The hydrogenase maturation factor HypA from Martelella lutilitoris poses a mixed chemical problem. The edges of its strands offer backbone hydrogen bonds, while greasy and charged side chains lie close together on its surface. A binder must fit these shapes and compensate for the water it strips from polar groups. Here a 79-residue minibinder is edited in successive trials, each compared with the parent, the best design so far. All structures and binding outcomes are computed estimates, and none has been measured.

Target sequence: MHELSICESLVTIMEEEAERQKFTRVKRVCLEIGPFSGVEIDALRFSFEIAVRGTVAEDAVLDIEQPQTEAKCMVCGNKMAVEDHFAICPHCGSGQLQASGGNMLRIRALEVI

Starting binder: GRIIPEDEVGKYDPYSRNPVPEETREKVAEDLRANGIVVDNIMVVKRGEYYIAVYEDEDEDVILNLLRFDEDEDEFIII

Folding the sequences together gives this model.
Amino acid sequence: MHELSICESLVTIMEEEAERQKFTRVKRVCLEIGPFSGVEIDALRFSFEIAVRGTVAEDAVLDIEQPQTEAKCMVCGNKMAVEDHFAICPHCGSGQLQASGGNMLRIRALEVI
Amino acid sequence: GRIIPEDEVGKYDPYSRNPVPEETREKVAEDLRANGIVVDNIMVVKRGEYYIAVYEDEDEDVILNLLRFDEDEDEFIII
Repeated sequence: MHELSICESLVTIMEEEAERQKFTRVKRVCLEIGPFSGVEIDALRFSFEIAVRGTVAEDAVLDIEQPQTEAKCMVCGNKMAVEDHFAICPHCGSGQLQASGGNMLRIRALEVI
Repeated sequence: GRIIPEDEVGKYDPYSRNPVPEETREKVAEDLRANGIVVDNIMVVKRGEYYIAVYEDEDEDVILNLLRFDEDEDEFIII
């Protein structure tokens, strides 16, 4: 499952940081997930609980922020606010969109012990 | 507990994982290139009968292309 693979990558990052910065447990993970990141949030939360078992992040609280992004239709030039990656231009029906971001998934902060 | 801020944590690469099989991702990339699109790293997502390709252009703008697979032509078509 894609979201499980993402969570396994996040755990790898946190395990590496635990070694580098000398902490033993992650209590909270604060994520920012852009609308074009390809992530289904409910699936990510489910996968996270599985992926963190036996790791420094076991039982960590997962806080997720989902910002909106503005996109421009590449065909008609009209702008729209988008909340997920499956969007079409409401003016002309094109699926060709351009934005200045929104493809990110990033750790905004960790709370550790 | 101690707070580790964003600039002190390793980065996740959004293109390092794809929700579709590698074979499908490669075919989408190939078909986009055949349409004159310069693609390097792409993410491909399937939603029902449609696919969405997400990639960055030369100016680092994020591009989304809605795609349909044409079984008769064996290719992904930009919508």

Residues of HypA are marked "target"; all others belong to the binder.

## Trial 1: position 7

D7 sits in a loop and has no steady contact with the target. Does the D7→N variant hold on more tightly?

Seemingly not; its predicted grip stays similar. N7 makes no lasting contact either, so removing the charge probably matters little in this pose. The starting design remains the parent.

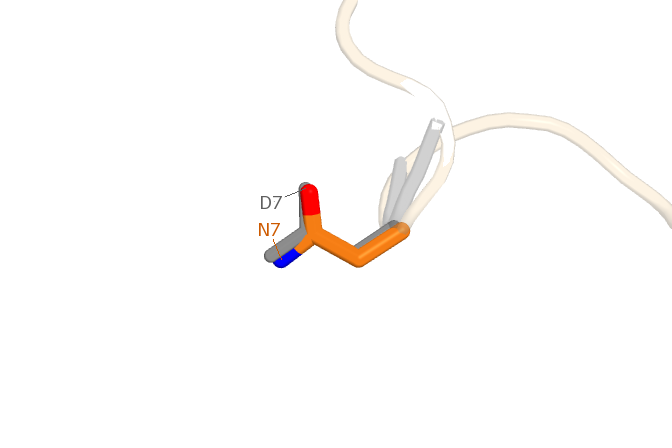
D7→N, with no target residue near enough to draw; close-ups show the old side chain in gray, the new one in orange and target residues in blue. Each close-up shows one of several predicted models, with close polar atoms joined by dashes; the description keeps to bonds found in a majority of the models.

## Trial 2: positions 19 and 79

Loop residue P19 rests against target H2, and the terminal I79 grazes target S94, G95 and Q96. How would binding shift with P19→L + I79→P?

It would likely weaken, so the parent stays. L19 lies against target G38 instead, P79 has no steady contact, and R17 loses its hydrogen bond to target S9. New contacts around target Q96 and L97 evidently do not compensate. The rigid ring of P19 may help shape its loop, but either replacement could be responsible.

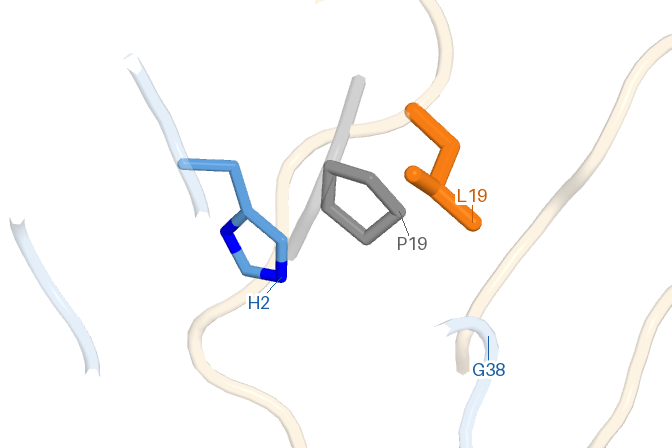
P19→L with target H2 and G38.

## Trial 3: positions 1, 4 and 61

G1 brushes target E111 and V112. I4, in strand 1, pairs its backbone with target L110 and nestles among target Q21, L110 and V112. D61 lies against target Q98. What does G1→N + I4→M + D61→N predict for target engagement?

Probably no change, and the parent is kept. M4 only skims target R108 and A109, N1 takes over from R2 in pairing with target V112, and N61 still meets target Q98. The strand seems to slide, trading old contacts for comparable ones.

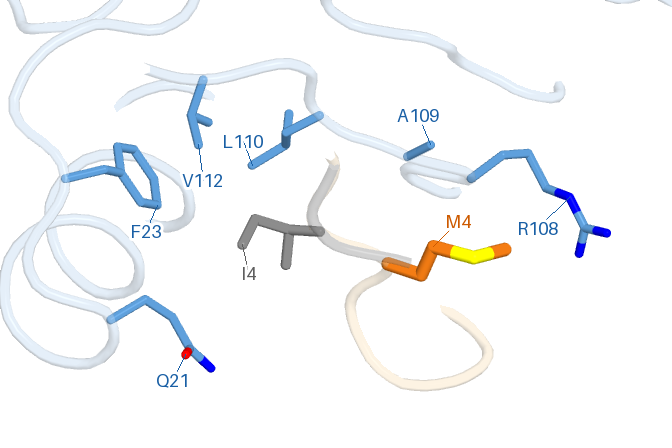
I4→M with target Q21, F23, R108, A109, L110 and V112.

## Trial 4: positions 1, 6 and 57

Loop residue E6 forms salt bridges with target R106 and R108 and a backbone bond with the latter. G1 lightly touches target E111 and V112, as D57 does target Q98. Does the G1→M + E6→Y + D57→R variant hold on more tightly?

Seemingly not; the modelled grip is similar, and the parent stays. Y6 gives up the salt bridges but still lies against both arginines and keeps the backbone bond. M1 reaches target E111 and I113, while R57 remains peripheral. Exposed salt bridges compete with water, which may make these ones dispensable.

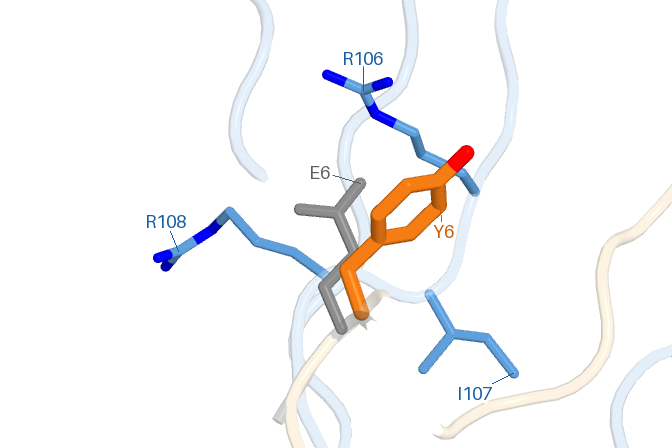
E6→Y with target R106, I107 and R108.

## Trial 5: positions 3, 43 and 47

I3 contacts target E111. In strand 2, M43 covers target S37 and G38, while R47 forms a salt bridge with target E40, hydrogen-bonds to target H85 and leans on target F86. How would binding shift with I3→A + M43→K + R47→N?

It would likely weaken sharply, and the variant is dropped. No reliable pose emerges, so there are no new contacts to interpret. Shortening two side chains and putting a charge in place of methionine could each cost something, but their effects cannot be separated here.

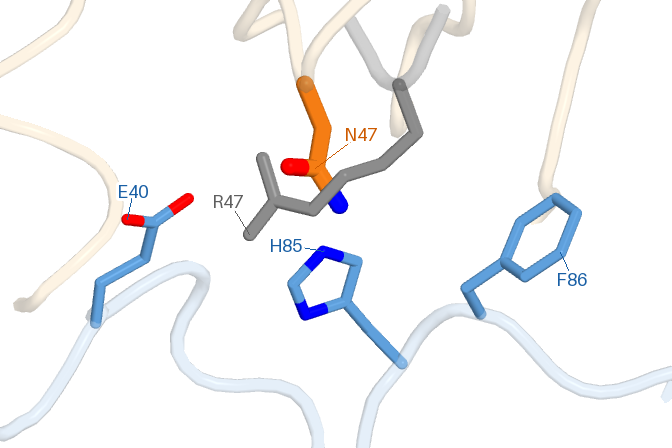
R47→N with target E40, H85 and F86, the variant overlaid on the parent's pose.

## Trial 6: position 61

D61, in strand 4, rests on target Q98. What is the expected consequence of D61→N alone?

Probably no change in engagement, so the parent stands. N61 keeps the contact, and V62 adds one with target A99. Glutamine is neutral, so an amide of the same size plausibly serves as well as the acid.

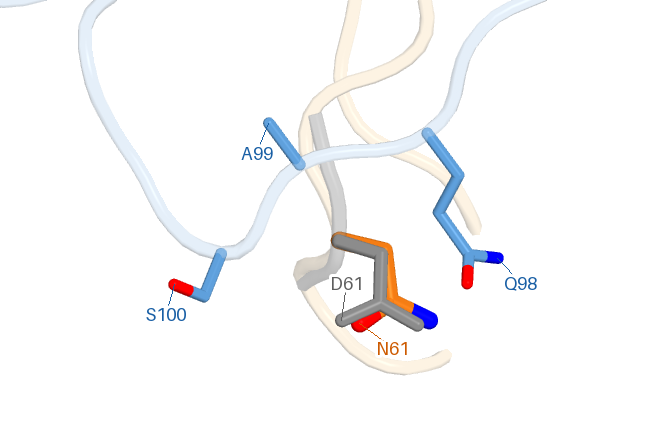
D61→N with target Q98, A99 and S100.

## Trial 7: positions 19 and 62

P19 touches target H2. V62, in strand 4, pairs its backbone with target A99 and sits against target G101 and N103. Does the P19→F + V62→T variant hold on more tightly?

Seemingly not; its predicted grip loosens greatly, and the parent is retained. The complex cannot be placed with confidence. Threonine resembles valine in shape but brings a hydroxyl that may be costly to bury. Position 19 also changed in trial 2, so losing the proline is another suspect, though neither is isolated.

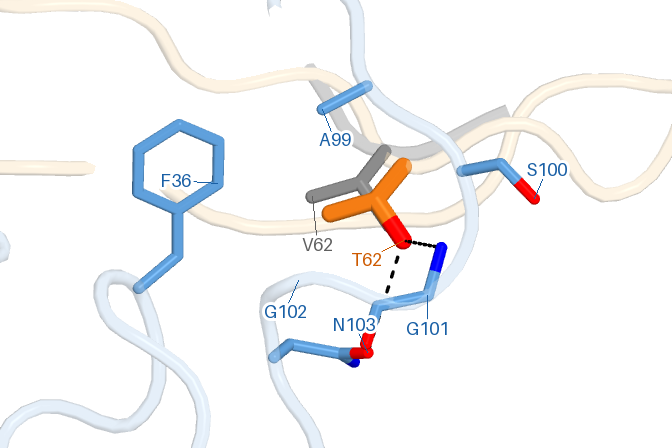
V62→T with target F36, A99, S100, G101, G102 and N103.

## Trial 8: positions 47 and 56

R47 engages target E40, H85 and F86, and E56 in strand 3 hydrogen-bonds to target N103. How would binding shift with R47→N + E56→Q?

It would probably not shift, and the parent stays. N47 retains only the contact with target F86, and Q56 just skims target N103. These polar links appear expendable, which suggests that R47→N alone does not explain the large predicted loss in trial 5.

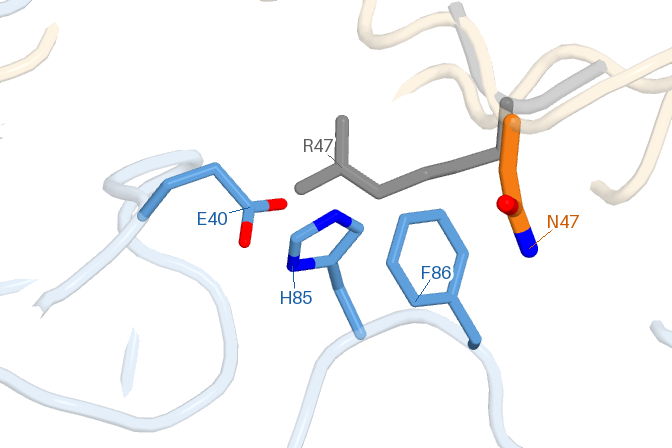
R47→N with target E40, H85 and F86.

## Trial 9: position 66

L66, in strand 4, sits against target F86 and G95 and bonds to the backbone of the latter. What does L66→V predict for engagement?

Probably no change, leaving the parent in place. V66 preserves these contacts, and I79 gains a backbone bond to target G95. A shorter nonpolar side chain apparently suffices here.

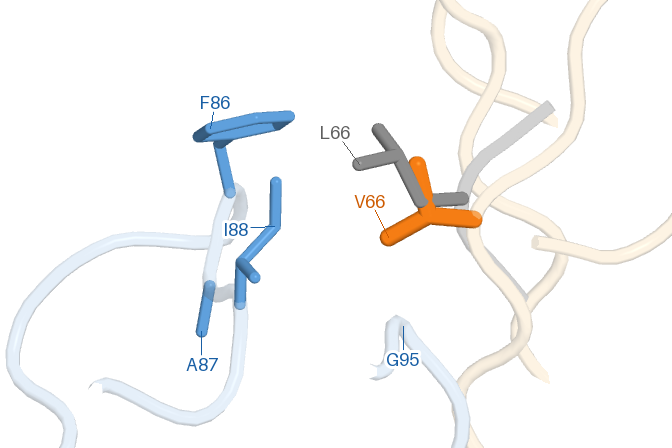
L66→V with target F86, A87, I88 and G95.

## Trial 10: position 5

P5, in strand 1, makes only glancing contact with target R108. Does the P5→T variant hold on more tightly?

Seemingly not; the computed grip is similar, and the parent stays. T5 grazes target R108 and A109, I4 exchanges target L110 for target F23, and R47 gains a salt bridge with target D84. Position 5 probably engages too little for its side chain to matter much.

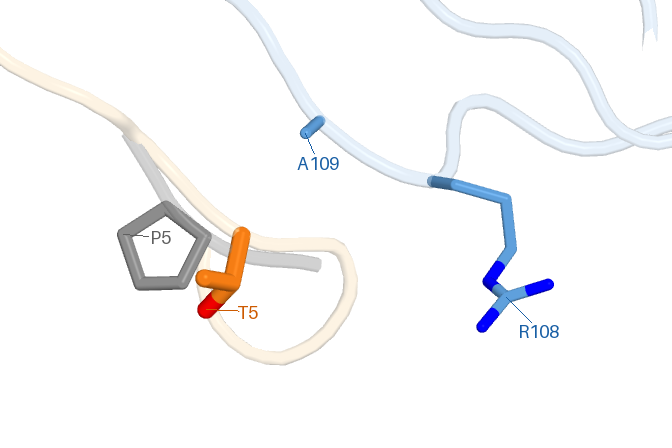
P5→T with target R108 and A109.

## Trial 11: positions 2 and 79

R2 pairs with and rests on target V112, and hydrogen-bonds to the backbone of target Q21. I79 brushes target S94, G95 and Q96. How would binding shift with R2→P + I79→L?

It would probably not shift, so the parent is kept. Proline has no backbone NH to donate, and P2 only skims target A109 and L110, while L79 grazes target Q96. E8 and G10 lose hydrogen bonds, but R17 gains contacts with target H2, E3 and G38, which may offset the losses.

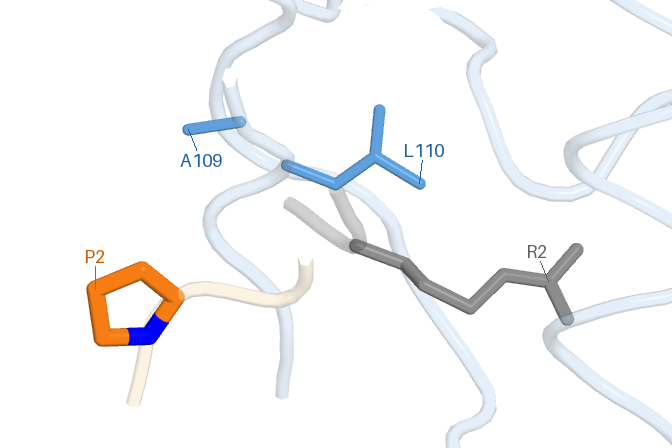
R2→P with target A109 and L110, the parent overlaid on the variant's pose.

## Trial 12: positions 8, 9 and 47

The backbone of E8 hydrogen-bonds to target Q21, and its loop neighbor V9 touches target I107 and L110. R47 meets target E40, H85 and F86. What is the expected consequence of E8→D + V9→F + R47→H?

Probably no change in engagement, and the parent stands. F9 extends its reach to target I13 and E17, D8 bonds to target Q21, and H47 keeps only target F86. With G10 and R17 also losing hydrogen bonds, any benefit from the larger ring may be cancelled.

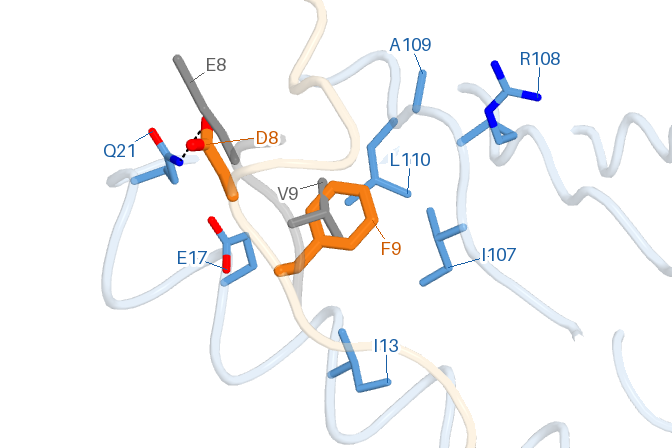
V9→F + E8→D with target I13, E17, Q21, I107, R108, A109 and L110.

## Trial 13: positions 6, 8 and 45

E6 forms salt bridges with target R106 and R108, and E8 bonds through its backbone to target Q21. V45, in strand 2, touches target H85. Does the E6→L + E8→T + V45→L variant hold on more tightly?

Seemingly yes, and this predicted gain makes it the parent. L6 keeps its backbone bond to target R108 but now lies against target E17, I107 and L110, taking over from V9 at the latter two. T8 touches target I13 and pairs with target I107, G10 pairs with target L105, and D7 picks up a salt bridge to target R106. L45 reaches target F86 as well as H85.

The loop appears to settle along the target's strand, extending the backbone pairing while leucine covers a greasy patch. No single replacement can be credited.

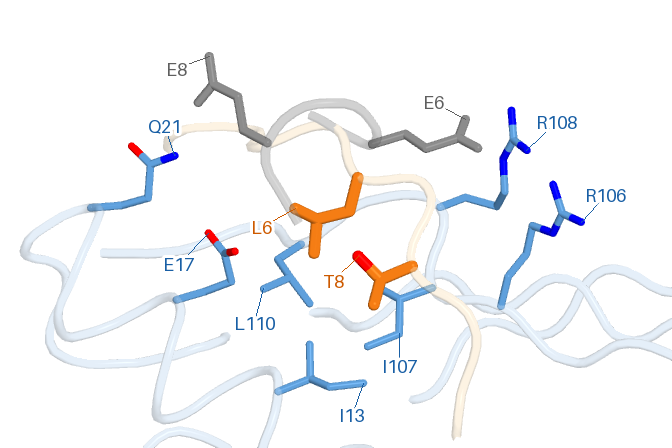
E6→L + E8→T with target I13, E17, Q21, R106, I107, R108 and L110.

## Trial 14: positions 11 and 64

The backbone of loop residue K11 bonds to target S9. L64, in strand 4, fits against target F36 and L97 and pairs with the latter. How would binding shift with K11→S + L64→Y?

It would likely weaken, so the trial 13 design remains the parent. S11 bonds to target S9, and Y64 adds packing and hydrogen bonds with target H85 and A87. However, G10 loses its pairing with target L105, L45 leaves target F86, and R17 comes away from target E40. The bulky ring may displace its neighbors, although K11→S could also disturb the loop.

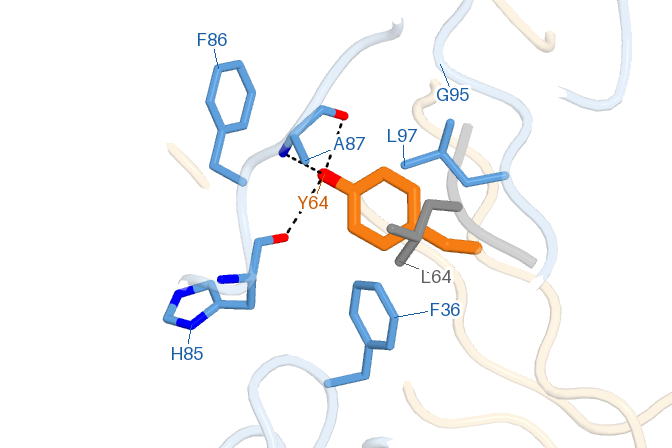
L64→Y with target F36, H85, F86, A87, G95 and L97.

## Trial 15: position 10

G10 pairs its backbone with target L105 and has no side chain to offer. What does G10→I predict for engagement?

Probably stronger engagement, and the variant becomes the parent. I10 keeps the backbone bond and nestles among target L10, L105 and I107. Y12 and M43 gain contacts, while K11 and V62 give some up. This lone replacement likely works by filling a hydrophobic hollow, and a branched side chain also suits an extended backbone.

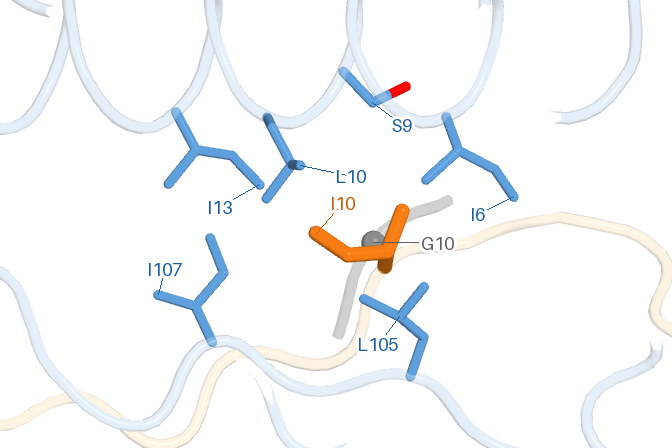
G10→I with target I6, S9, L10, I13, L105 and I107.

## Trial 16: position 45

L45 lies against target H85 and F86. Does the L45→I variant hold on more tightly?

Seemingly not; its predicted grip stays similar, and the parent is unchanged. I45 touches the same rings, though L66 loses contact with target F86. This surface seems to accept either branching pattern.

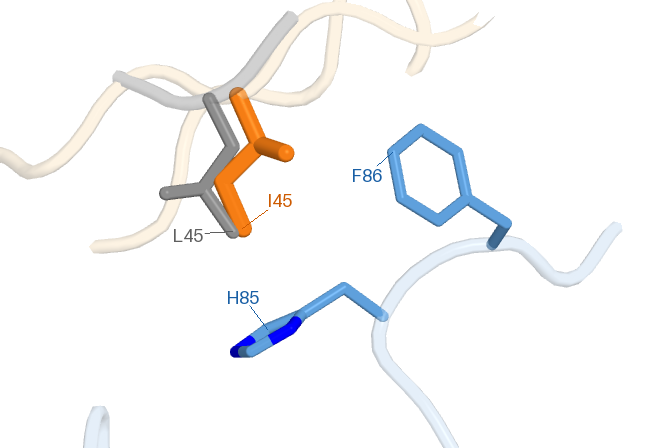
L45→I with target H85 and F86.

## Trial 17: positions 42 and 52

Loop residue I42 has no steady target contact, while I52 in strand 3 rests on target H85 and F86. How would binding shift with I42→Y + I52→V?

It would probably strengthen, and both replacements pass into the new parent. Y42 stays clear of the target, and V52 keeps only target F86. Elsewhere Y50 meets target F86, L64 meets target H85 and D61 meets target A99, while R17 loses a salt bridge to target E3. The smaller valine may let its neighbors settle closer, but the edited residues' own contacts do not explain the gain.

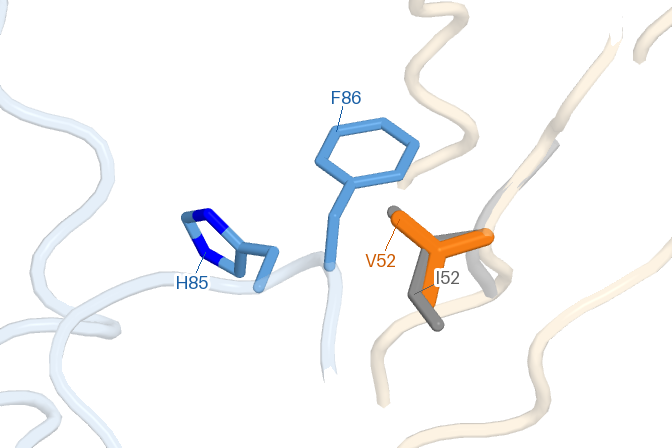
I52→V with target H85 and F86.

## Trial 18: positions 61, 64 and 79

D61 hydrogen-bonds to target Q98 and touches target A99. L64 fits among target F36, H85 and L97, and I79 pairs with target G95. What is the expected consequence of D61→N + L64→F + I79→V?

Probably much weaker engagement, so the parent stays. F64 keeps the partners leucine had, N61 retains only packing against target Q98, and V79 touches target G95 without the backbone bond. P14 comes away from target S37, and M43 from target H85. D61→N was tolerated in an earlier parent, and both aromatic replacements at 64 accompany predicted losses. Crowding there is a reasonable inference, though it is never tested alone.

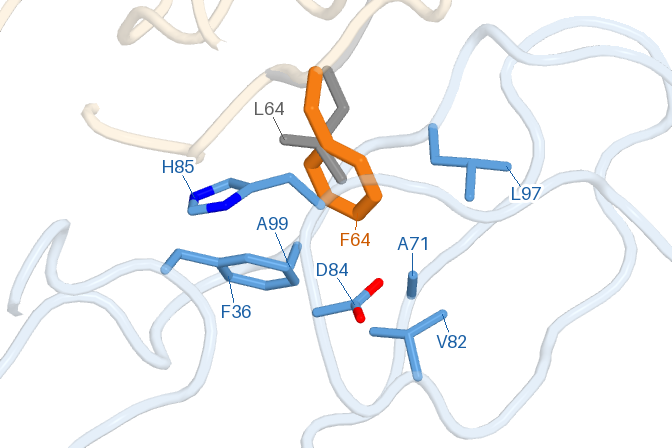
L64→F with target F36, A71, V82, D84, H85, L97 and A99.

## What the target wants

The best design comes from trial 17 and carries E6→L + E8→T + G10→I + I42→Y + V45→L + I52→V. It has a confidently modelled interface and is predicted to bind far better than the start.

Final binder: GRIIPLDTVIKYDPYSRNPVPEETREKVAEDLRANGIVVDNYMVLKRGEYYVAVYEDEDEDVILNLLRFDEDEDEFIII

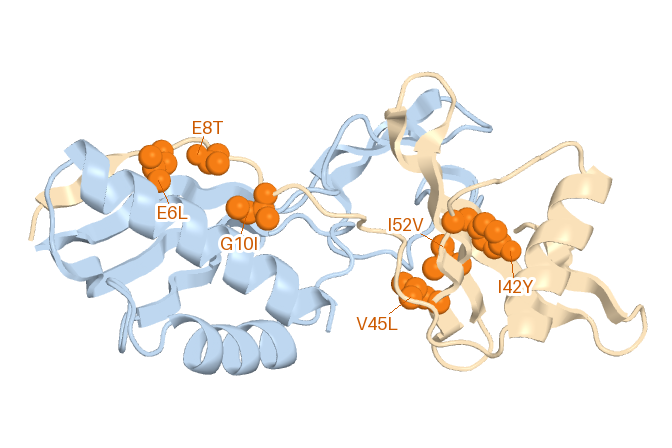
The final complex, with the target in pale blue, the binder in pale orange and side chains that differ from the start as orange spheres.

The predictions favor backbone pairing along two stretches of the target. Binder positions 2, 4, 6, 8 and 10 follow the target from V112 to L105, while 62, 64 and 66 pair with target A99, L97 and G95. Branched nonpolar side chains suit the first stretch, most clearly isoleucine at 10 among target L10, L105 and I107, with leucine at 6 against target I107 and L110.

Around target F36, H85 and F86, the predictions favor medium-sized aliphatic residues: leucine or isoleucine at 45, valine at 52, leucine at 64, and leucine or valine at 66. The salt bridges made by E6 and R47 appear optional.

Aromatic rings at 64 are best avoided. Replacing P19, making 62 polar, or combining alanine at 3 with lysine at 43 also warrants caution, although each of these warnings comes from trials with several replacements.